# Editing a nanobody against nitrate reductase

The target was a nitrate reductase from Pseudomonadota, possibly a single domain of it: MLKTTSRNAGKIEAVRQIKDWTRERFGLDDEVPVMVAEVACGLPGCPPIETIVTFWTAPETRHAFKAFKPATDVTVDDLPPSWMKNAIISDRDDLSCC

The starting binder was a 126-residue nanobody: EVQLVESGGGLVQAGDSLRLSCTASGRLSSNYAVAWFRQAPGKEREFVSVIFLGNRRTDYADSVRGRFSISADSAKNTVYLQMNSLKPEDTAVYYCAVTPVKRSGGGYYFSKEFHWGQGTQVTVSS

This is the structural model for those sequences.
Amino acid sequence: MLKTTSRNAGKIEAVRQIKDWTRERFGLDDEVPVMVAEVACGLPGCPPIETIVTFWTAPETRHAFKAFKPATDVTVDDLPPSWMKNAIISDRDDLSCC
Amino acid sequence: EVQLVESGGGLVQAGDSLRLSCTASGRLSSNYAVAWFRQAPGKEREFVSVIFLGNRRTDYADSVRGRFSISADSAKNTVYLQMNSLKPEDTAVYYCAVTPVKRSGGGYYFSKEFHWGQGTQVTVSS
Repeated sequence: MLKTTSRNAGKIEAVRQIKDWTRERFGLDDEVPVMVAEVACGLPGCPPIETIVTFWTAPETRHAFKAFKPATDVTVDDLPPSWMKNAIISDRDDLSCC
Repeated sequence: EVQLVESGGGLVQAGDSLRLSCTASGRLSSNYAVAWFRQAPGKEREFVSVIFLGNRRTDYADSVRGRFSISADSAKNTVYLQMNSLKPEDTAVYYCAVTPVKRSGGGYYFSKEFHWGQGTQVTVSS
């Protein structure tokens, strides 16, 4: 058994919380796919871990926002306000950091 | 530093139209959202409308949708709010604000930084 179980549980719970906040903030029903991922960054002057949140309101309509911190550090105040929903539409799905 | 000057407010009758202007002192690049907020006496400042200069999408509060229209003139560094079919409930100080909408890789970052104008009074009498 891995010794990282408690750290993994904390990350799993943080991811669930971010998904819940995202659905509430942007009015997403349970059928809208929401994904939360951490991205490692080795660039100088950049945070070592970033969190990206992605959801699809239609097959071709990808929304994505970032917080420059690990998922466990993300708070509800890191989310864009609800009126920015249409600003965060991106057709790019790359893992570039910072 | 972006500085904003609102103009076009005034006293009008219910049913009238007004056009507000928000002119920026610095260049409004595609990295900005420009929004209108309003604050009536004794109430919290509330969102009215936004234009995203990078993807040219707009949005409106439900209370003004269909009556208000937001547009941008990049050559004049100006954003307009056309307000039609005005109601006494629209009486407020109207503020424009800019906030960066930064793209990083496959996502956007919201900095929570707003730059606000000083506001323009709109009064709609019955």

Numbering runs sequentially along each chain, not by an antibody scheme. All structures and outcomes here are computed predictions, untested by experiment.

At the site, target W83 lay against binder F37 and F47 from the framework, V50 from CDR2 and F114 from CDR3. CDR2 also covered target N86, A87 and I89. CDR3 paired its backbone with the target strand carrying A64 and K66, and rested on nonpolar target residues including F68, P80, P81, M84 and I88. Each edit was made on the current lead, initially this nanobody.

## 1. R103→H

R103→H produced essentially unaltered predicted binding and was not kept. In CDR3, histidine preserved the hydrogen bond to target S90 and lost the packing against target R92. It also removed a close approach of two positive charges, so the changes may have offset each other.

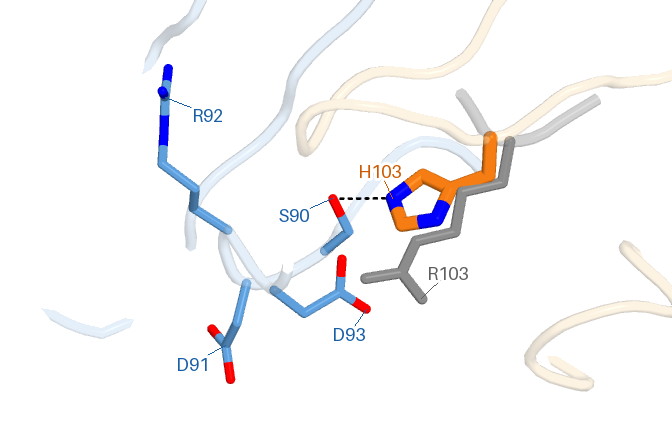
R103→H, with the old side chain gray, the new one orange, and target S90, D91, R92 and D93 blue. Here and below, any dashes link polar atoms that lie close in one sampled model; the description keeps to bonds found in a majority of the models.

## 2. N55→D

Once N55→D was made, the modelled interaction was undermined. This CDR2 asparagine had only grazed target A87, and aspartate found no lasting contact. Several CDR3 contacts also disappeared, including binder V101 against target M84, which suggests an effect beyond the edited residue.

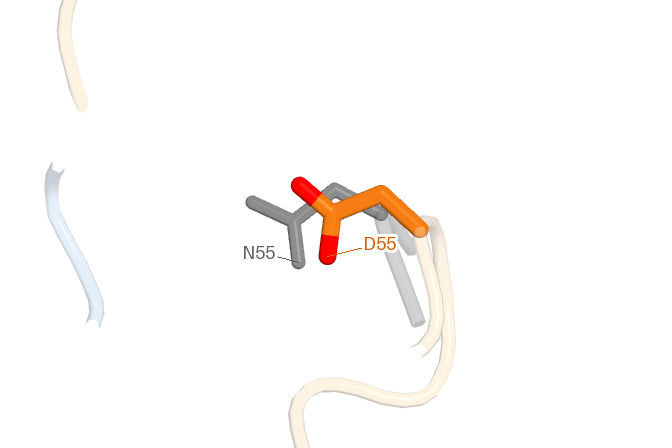
N55→D, with the old binder laid onto the new pose and no target residue near enough to draw.

## 3. V101→L

The binder bearing V101→L was predicted to stick better than the current lead, and replaced it. In CDR3, valine had touched target M84, whereas leucine reached both M84 and I88. The extra carbon probably let it span that hydrophobic patch. Binder F52 also gained contact with target W83.

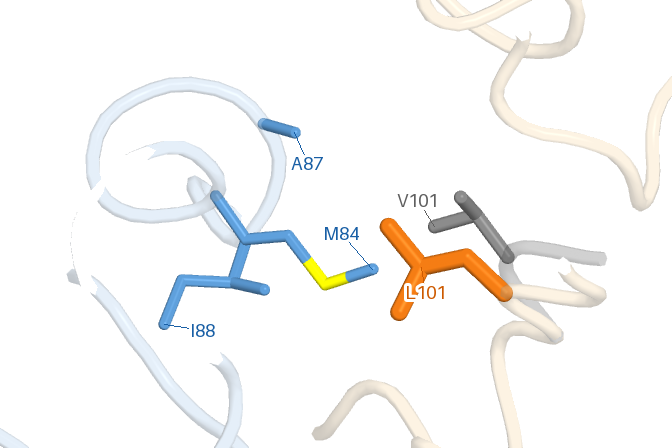
V101→L beside target M84, A87 and I88.

## 4. F114→L

With F114→L engineered in, the target was expected to find the binder a looser partner. Leucine still touched target W83, but binder L101 lost target I88. A phenyl ring probably fits against the indole better than a smaller, branched side chain does.

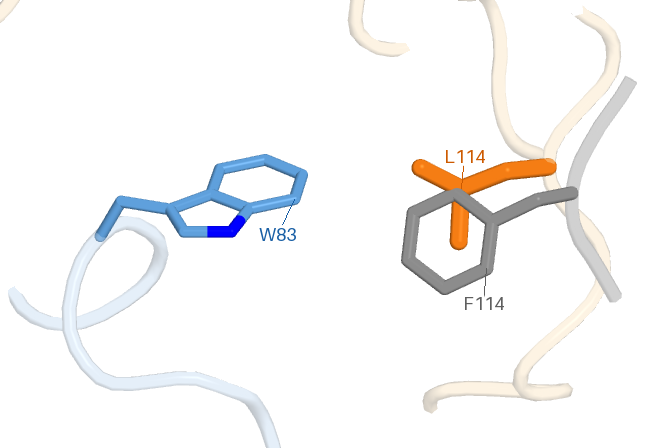
F114→L beside target W83.

## 5. F110→Y

F110→Y appeared to have no real effect on computed binding, so phenylalanine stayed. This CDR3 ring remained on target P80, P81 and M84 and added L79. Aromatic faces stack well against prolines, and either ring evidently served.

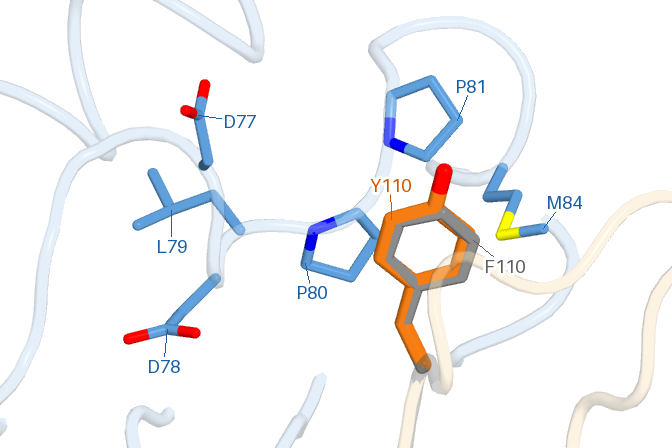
F110→Y beside target L79, P80, P81 and M84.

## 6. Y109→V

The predicted effect of Y109→V was favorable, and the edit was carried forward. In CDR3, tyrosine had leaned on target F68, while valine met both K66 and F68. Valine favors an extended backbone, which may suit a position beside the strand pairing. Among other shifts, binder D59 gained a hydrogen bond to target N86, and binder K112 moved its salt bridge from target D78 to D77.

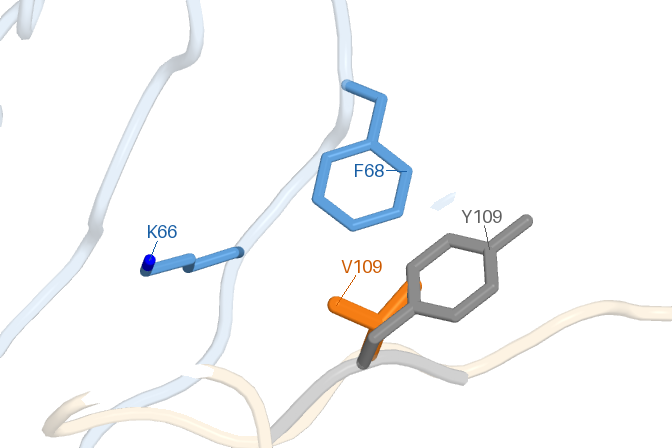
Y109→V beside target K66 and F68.

## 7. D59→P

What D59→P produced was far weaker predicted binding. The hydrogen bond from this CDR2 residue to target N86 gave way to simple packing. Proline also restricts the backbone and lacks an amide hydrogen, which may have mattered more than the lost bond.

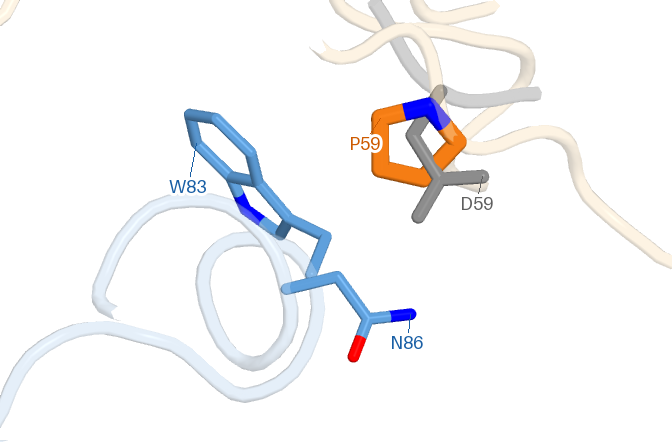
D59→P beside target W83 and N86.

## 8. F114→W

Once F114→W was made, the computed interaction was severely undermined. Tryptophan still met target W83, but binder F110 lost target L79 and binder K112 lost its salt bridge. Since leucine had also fared poorly, this position seemed to need something of phenylalanine's size and shape.

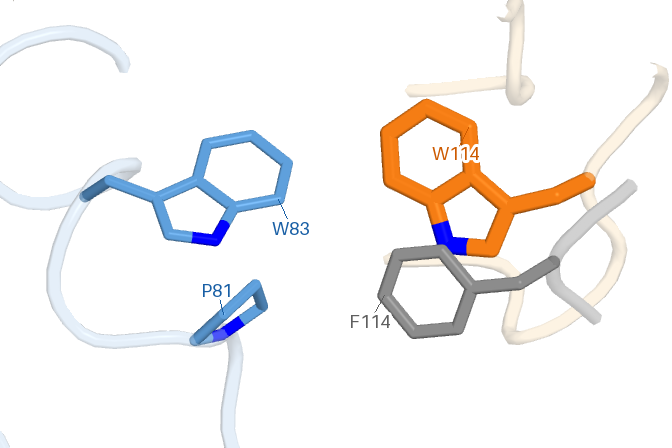
F114→W beside target P81 and W83.

## 9. Y108→K

The binder bearing Y108→K was predicted to stick far worse than the current lead. This CDR3 tyrosine had paired its backbone with target A64 and K66 while resting against target I88. The lysine design could not be placed reliably on the target, so its contacts cannot be interpreted.

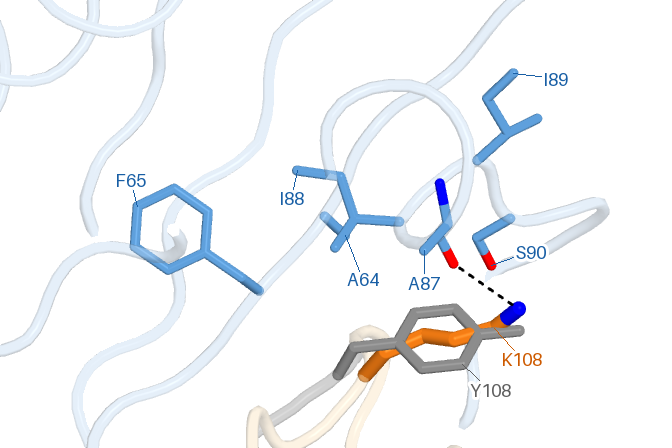
Y108→K beside target A64, F65 and I88.

## 10. Y108→L

With Y108→L, the target met a much looser partner in the model. Leucine retained the backbone bonds to target A64 and K66 and the contact with I88, although binder N55 lost its hydrogen bond to target A87 and binder K112 its salt bridge. Backbone pairing and a hydrophobic side chain were apparently not enough.

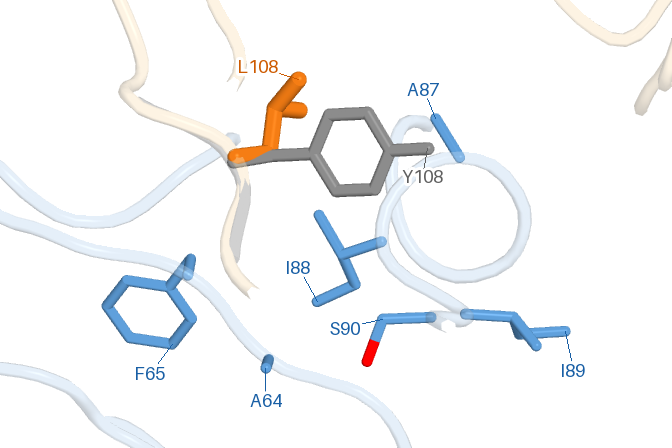
Y108→L beside target A64, F65 and I88.

## 11. Y108→R

Y108→R appeared to impair predicted binding, though less severely than lysine or leucine. It too kept the bonds to target A64 and K66 and the contact with I88, while CDR2 rearranged around target N86. Its flat guanidinium group may partly imitate a ring, but the contacts alone did not explain the order.

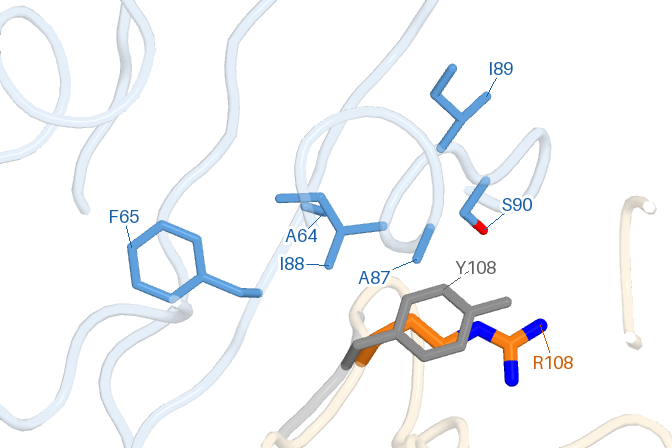
Y108→R beside target A64, F65 and I88.

## 12. F52→H

The computed effect of F52→H was favorable, and this design became the current lead. In CDR2, phenylalanine had lain against target M84 and A87, whereas histidine merely brushed A87. Nearby, binder R57 settled against target N86, and the backbone of binder T58 took over from D59 in hydrogen bonding to it. The smaller, more polar ring may have let the loop seat better.

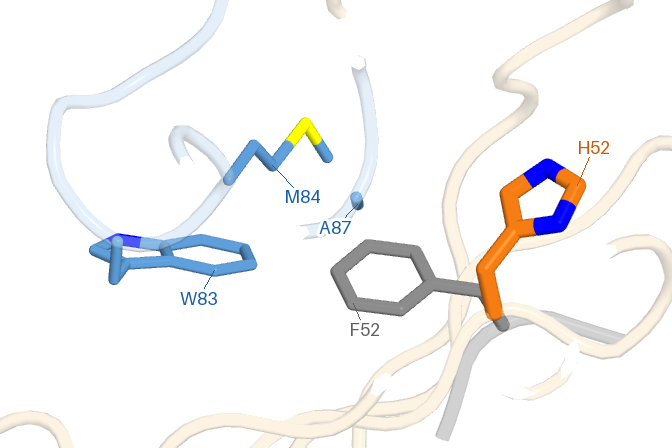
F52→H beside target W83, M84 and A87.

## 13. F110→N

F110→N produced much weaker modelled binding. The ring had covered target L79, P80, P81 and M84, while asparagine only skimmed target D77 and D78. Given that tyrosine was tolerated, the likely cause was the loss of a broad face over this nonpolar patch.

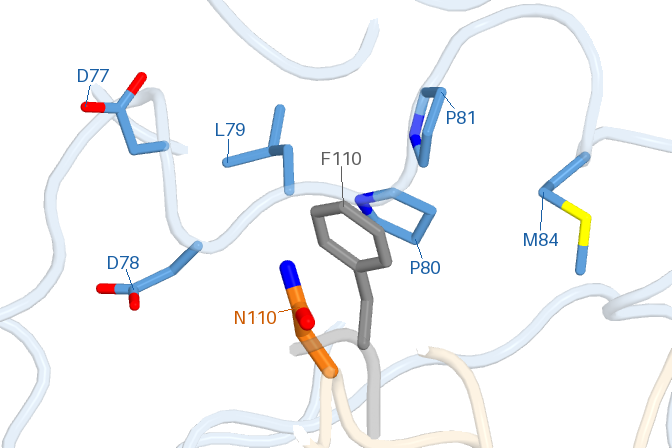
F110→N beside target D77, D78, L79, P80, P81 and M84.

## 14. L101→Y

Once L101→Y was made, the predicted interaction was greatly weakened. Tyrosine kept target M84 but exchanged I88 for A87, and the backbones of binder T58 and G106 lost hydrogen bonds to target N86 and S90, respectively. The ring was probably too bulky for the space leucine filled.

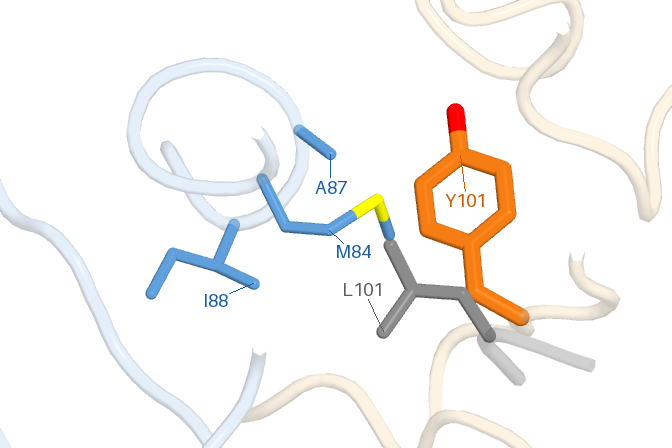
L101→Y beside target M84, A87 and I88.

## 15. S104→F

The binder bearing S104→F was expected to stick about as well as the current lead, which stayed. This CDR3 position kept its backbone bond to target K66 and its contact with target F68. It lost the side-chain bond to K66 and gained packing against target C98, plausibly an even trade.

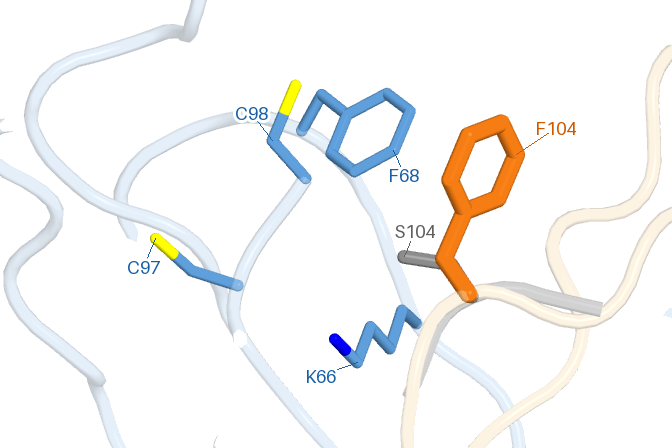
S104→F beside target K66, F68, C97 and C98.

## 16. S104→Y

With S104→Y, the target was predicted to find an essentially unchanged partner, and serine again stayed. Tyrosine made the same contacts with target K66, F68 and C98 as phenylalanine had. Its hydroxyl did not restore serine's side-chain hydrogen bond.

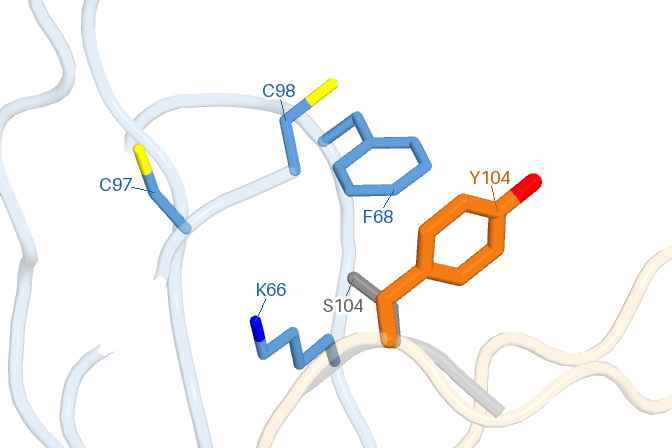
S104→Y beside target K66, F68, C97 and C98.

## 17. N55→Y

N55→Y appeared to impair computed binding. In the current lead, asparagine hydrogen bonded to the backbone of target A87; tyrosine held no stable contact, and binder T58 lost its bond to target N86. Aspartate had also been unfavorable, so a small, neutral hydrogen-bond donor may fit best here.

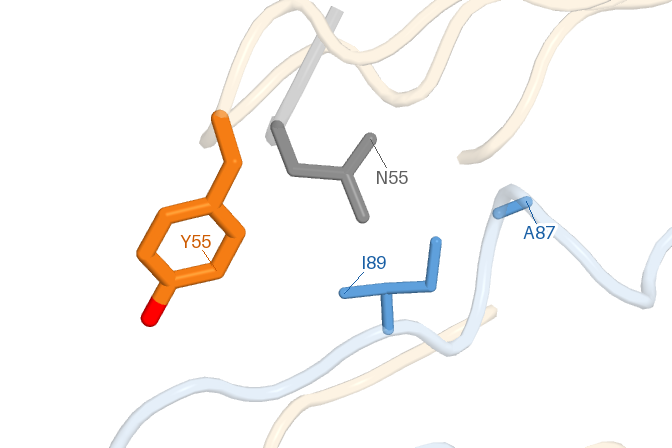
N55→Y beside target A87 and I89.

## 18. K112→R

The predicted effect of K112→R was neutral, and lysine was retained. Lysine had packed against target D77 and formed a salt bridge with it, whereas arginine made no persistent contact. The bridge therefore seemed to contribute little, as is common where water competes for the charges.

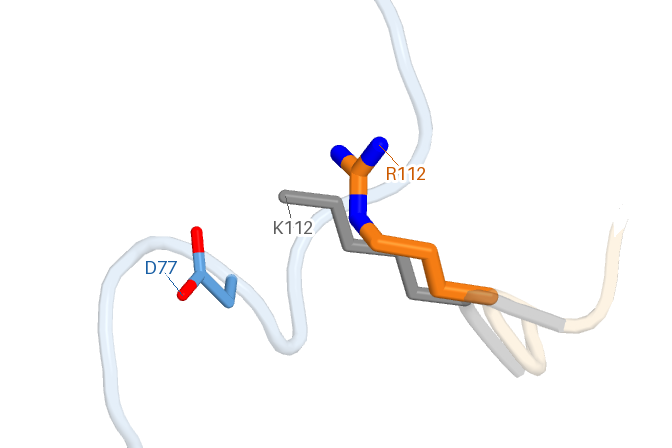
K112→R beside target D77.

## 19. R103→K

What R103→K produced was about the same predicted binding, and it was not adopted. Arginine had lain against the like-charged target R92, while lysine made only glancing contact with target S90. As with histidine, moving away from R92 brought no net gain.

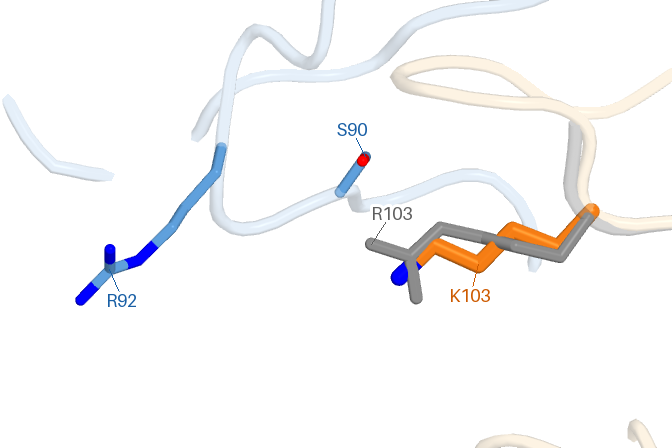
R103→K beside target S90 and R92.

## The final design

The best design combined V101→L + Y109→V + F52→H and was predicted to bind far better than the starting nanobody.

Its sequence was: EVQLVESGGGLVQAGDSLRLSCTASGRLSSNYAVAWFRQAPGKEREFVSVIHLGNRRTDYADSVRGRFSISADSAKNTVYLQMNSLKPEDTAVYYCAVTPLKRSGGGYVFSKEFHWGQGTQVTVSS

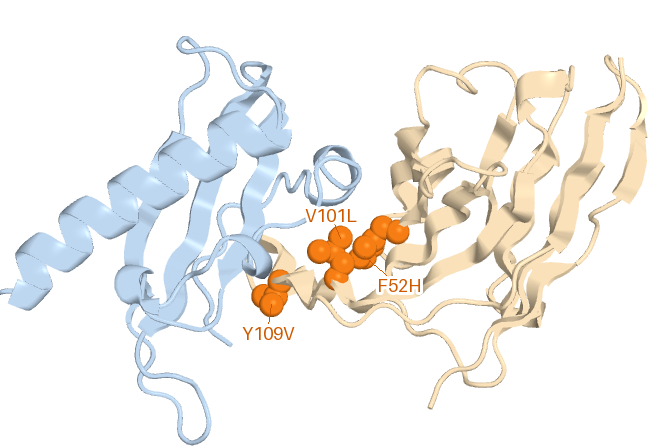
The whole final complex, with the target pale blue, the binder pale orange and the side chains that differ from the start as orange spheres.

## What this target wants from a binder

The predictions favor closely fitted nonpolar side chains over the target surface from L79 to I88. On the binder, that means phenylalanine at 114 against target W83, phenylalanine or tyrosine at 110 over the target prolines, and leucine at 101 spanning target M84 and I88. Binder A35, F37, F47 and V50 also surrounded W83, but were never varied.

Along the target strand, the predictions favor tyrosine at binder 108, with its backbone paired to target A64 and K66, followed by a compact valine at 109. In CDR2 they favor histidine over phenylalanine at 52, asparagine at 55 and aspartate over proline at 59, near target N86 and A87. Binder positions 103, 104 and 112 tolerated the replacements tried, without predicted benefit.

The binder edits to avoid, on these predictions, are leucine or tryptophan at 114, tyrosine at 101, asparagine at 110, lysine, leucine or arginine at 108, aspartate or tyrosine at 55, and proline at 59. Keeping a contact did not guarantee the same modelled binding, and losing one did not always cost anything; the size and shape of the side chain often seemed to matter more.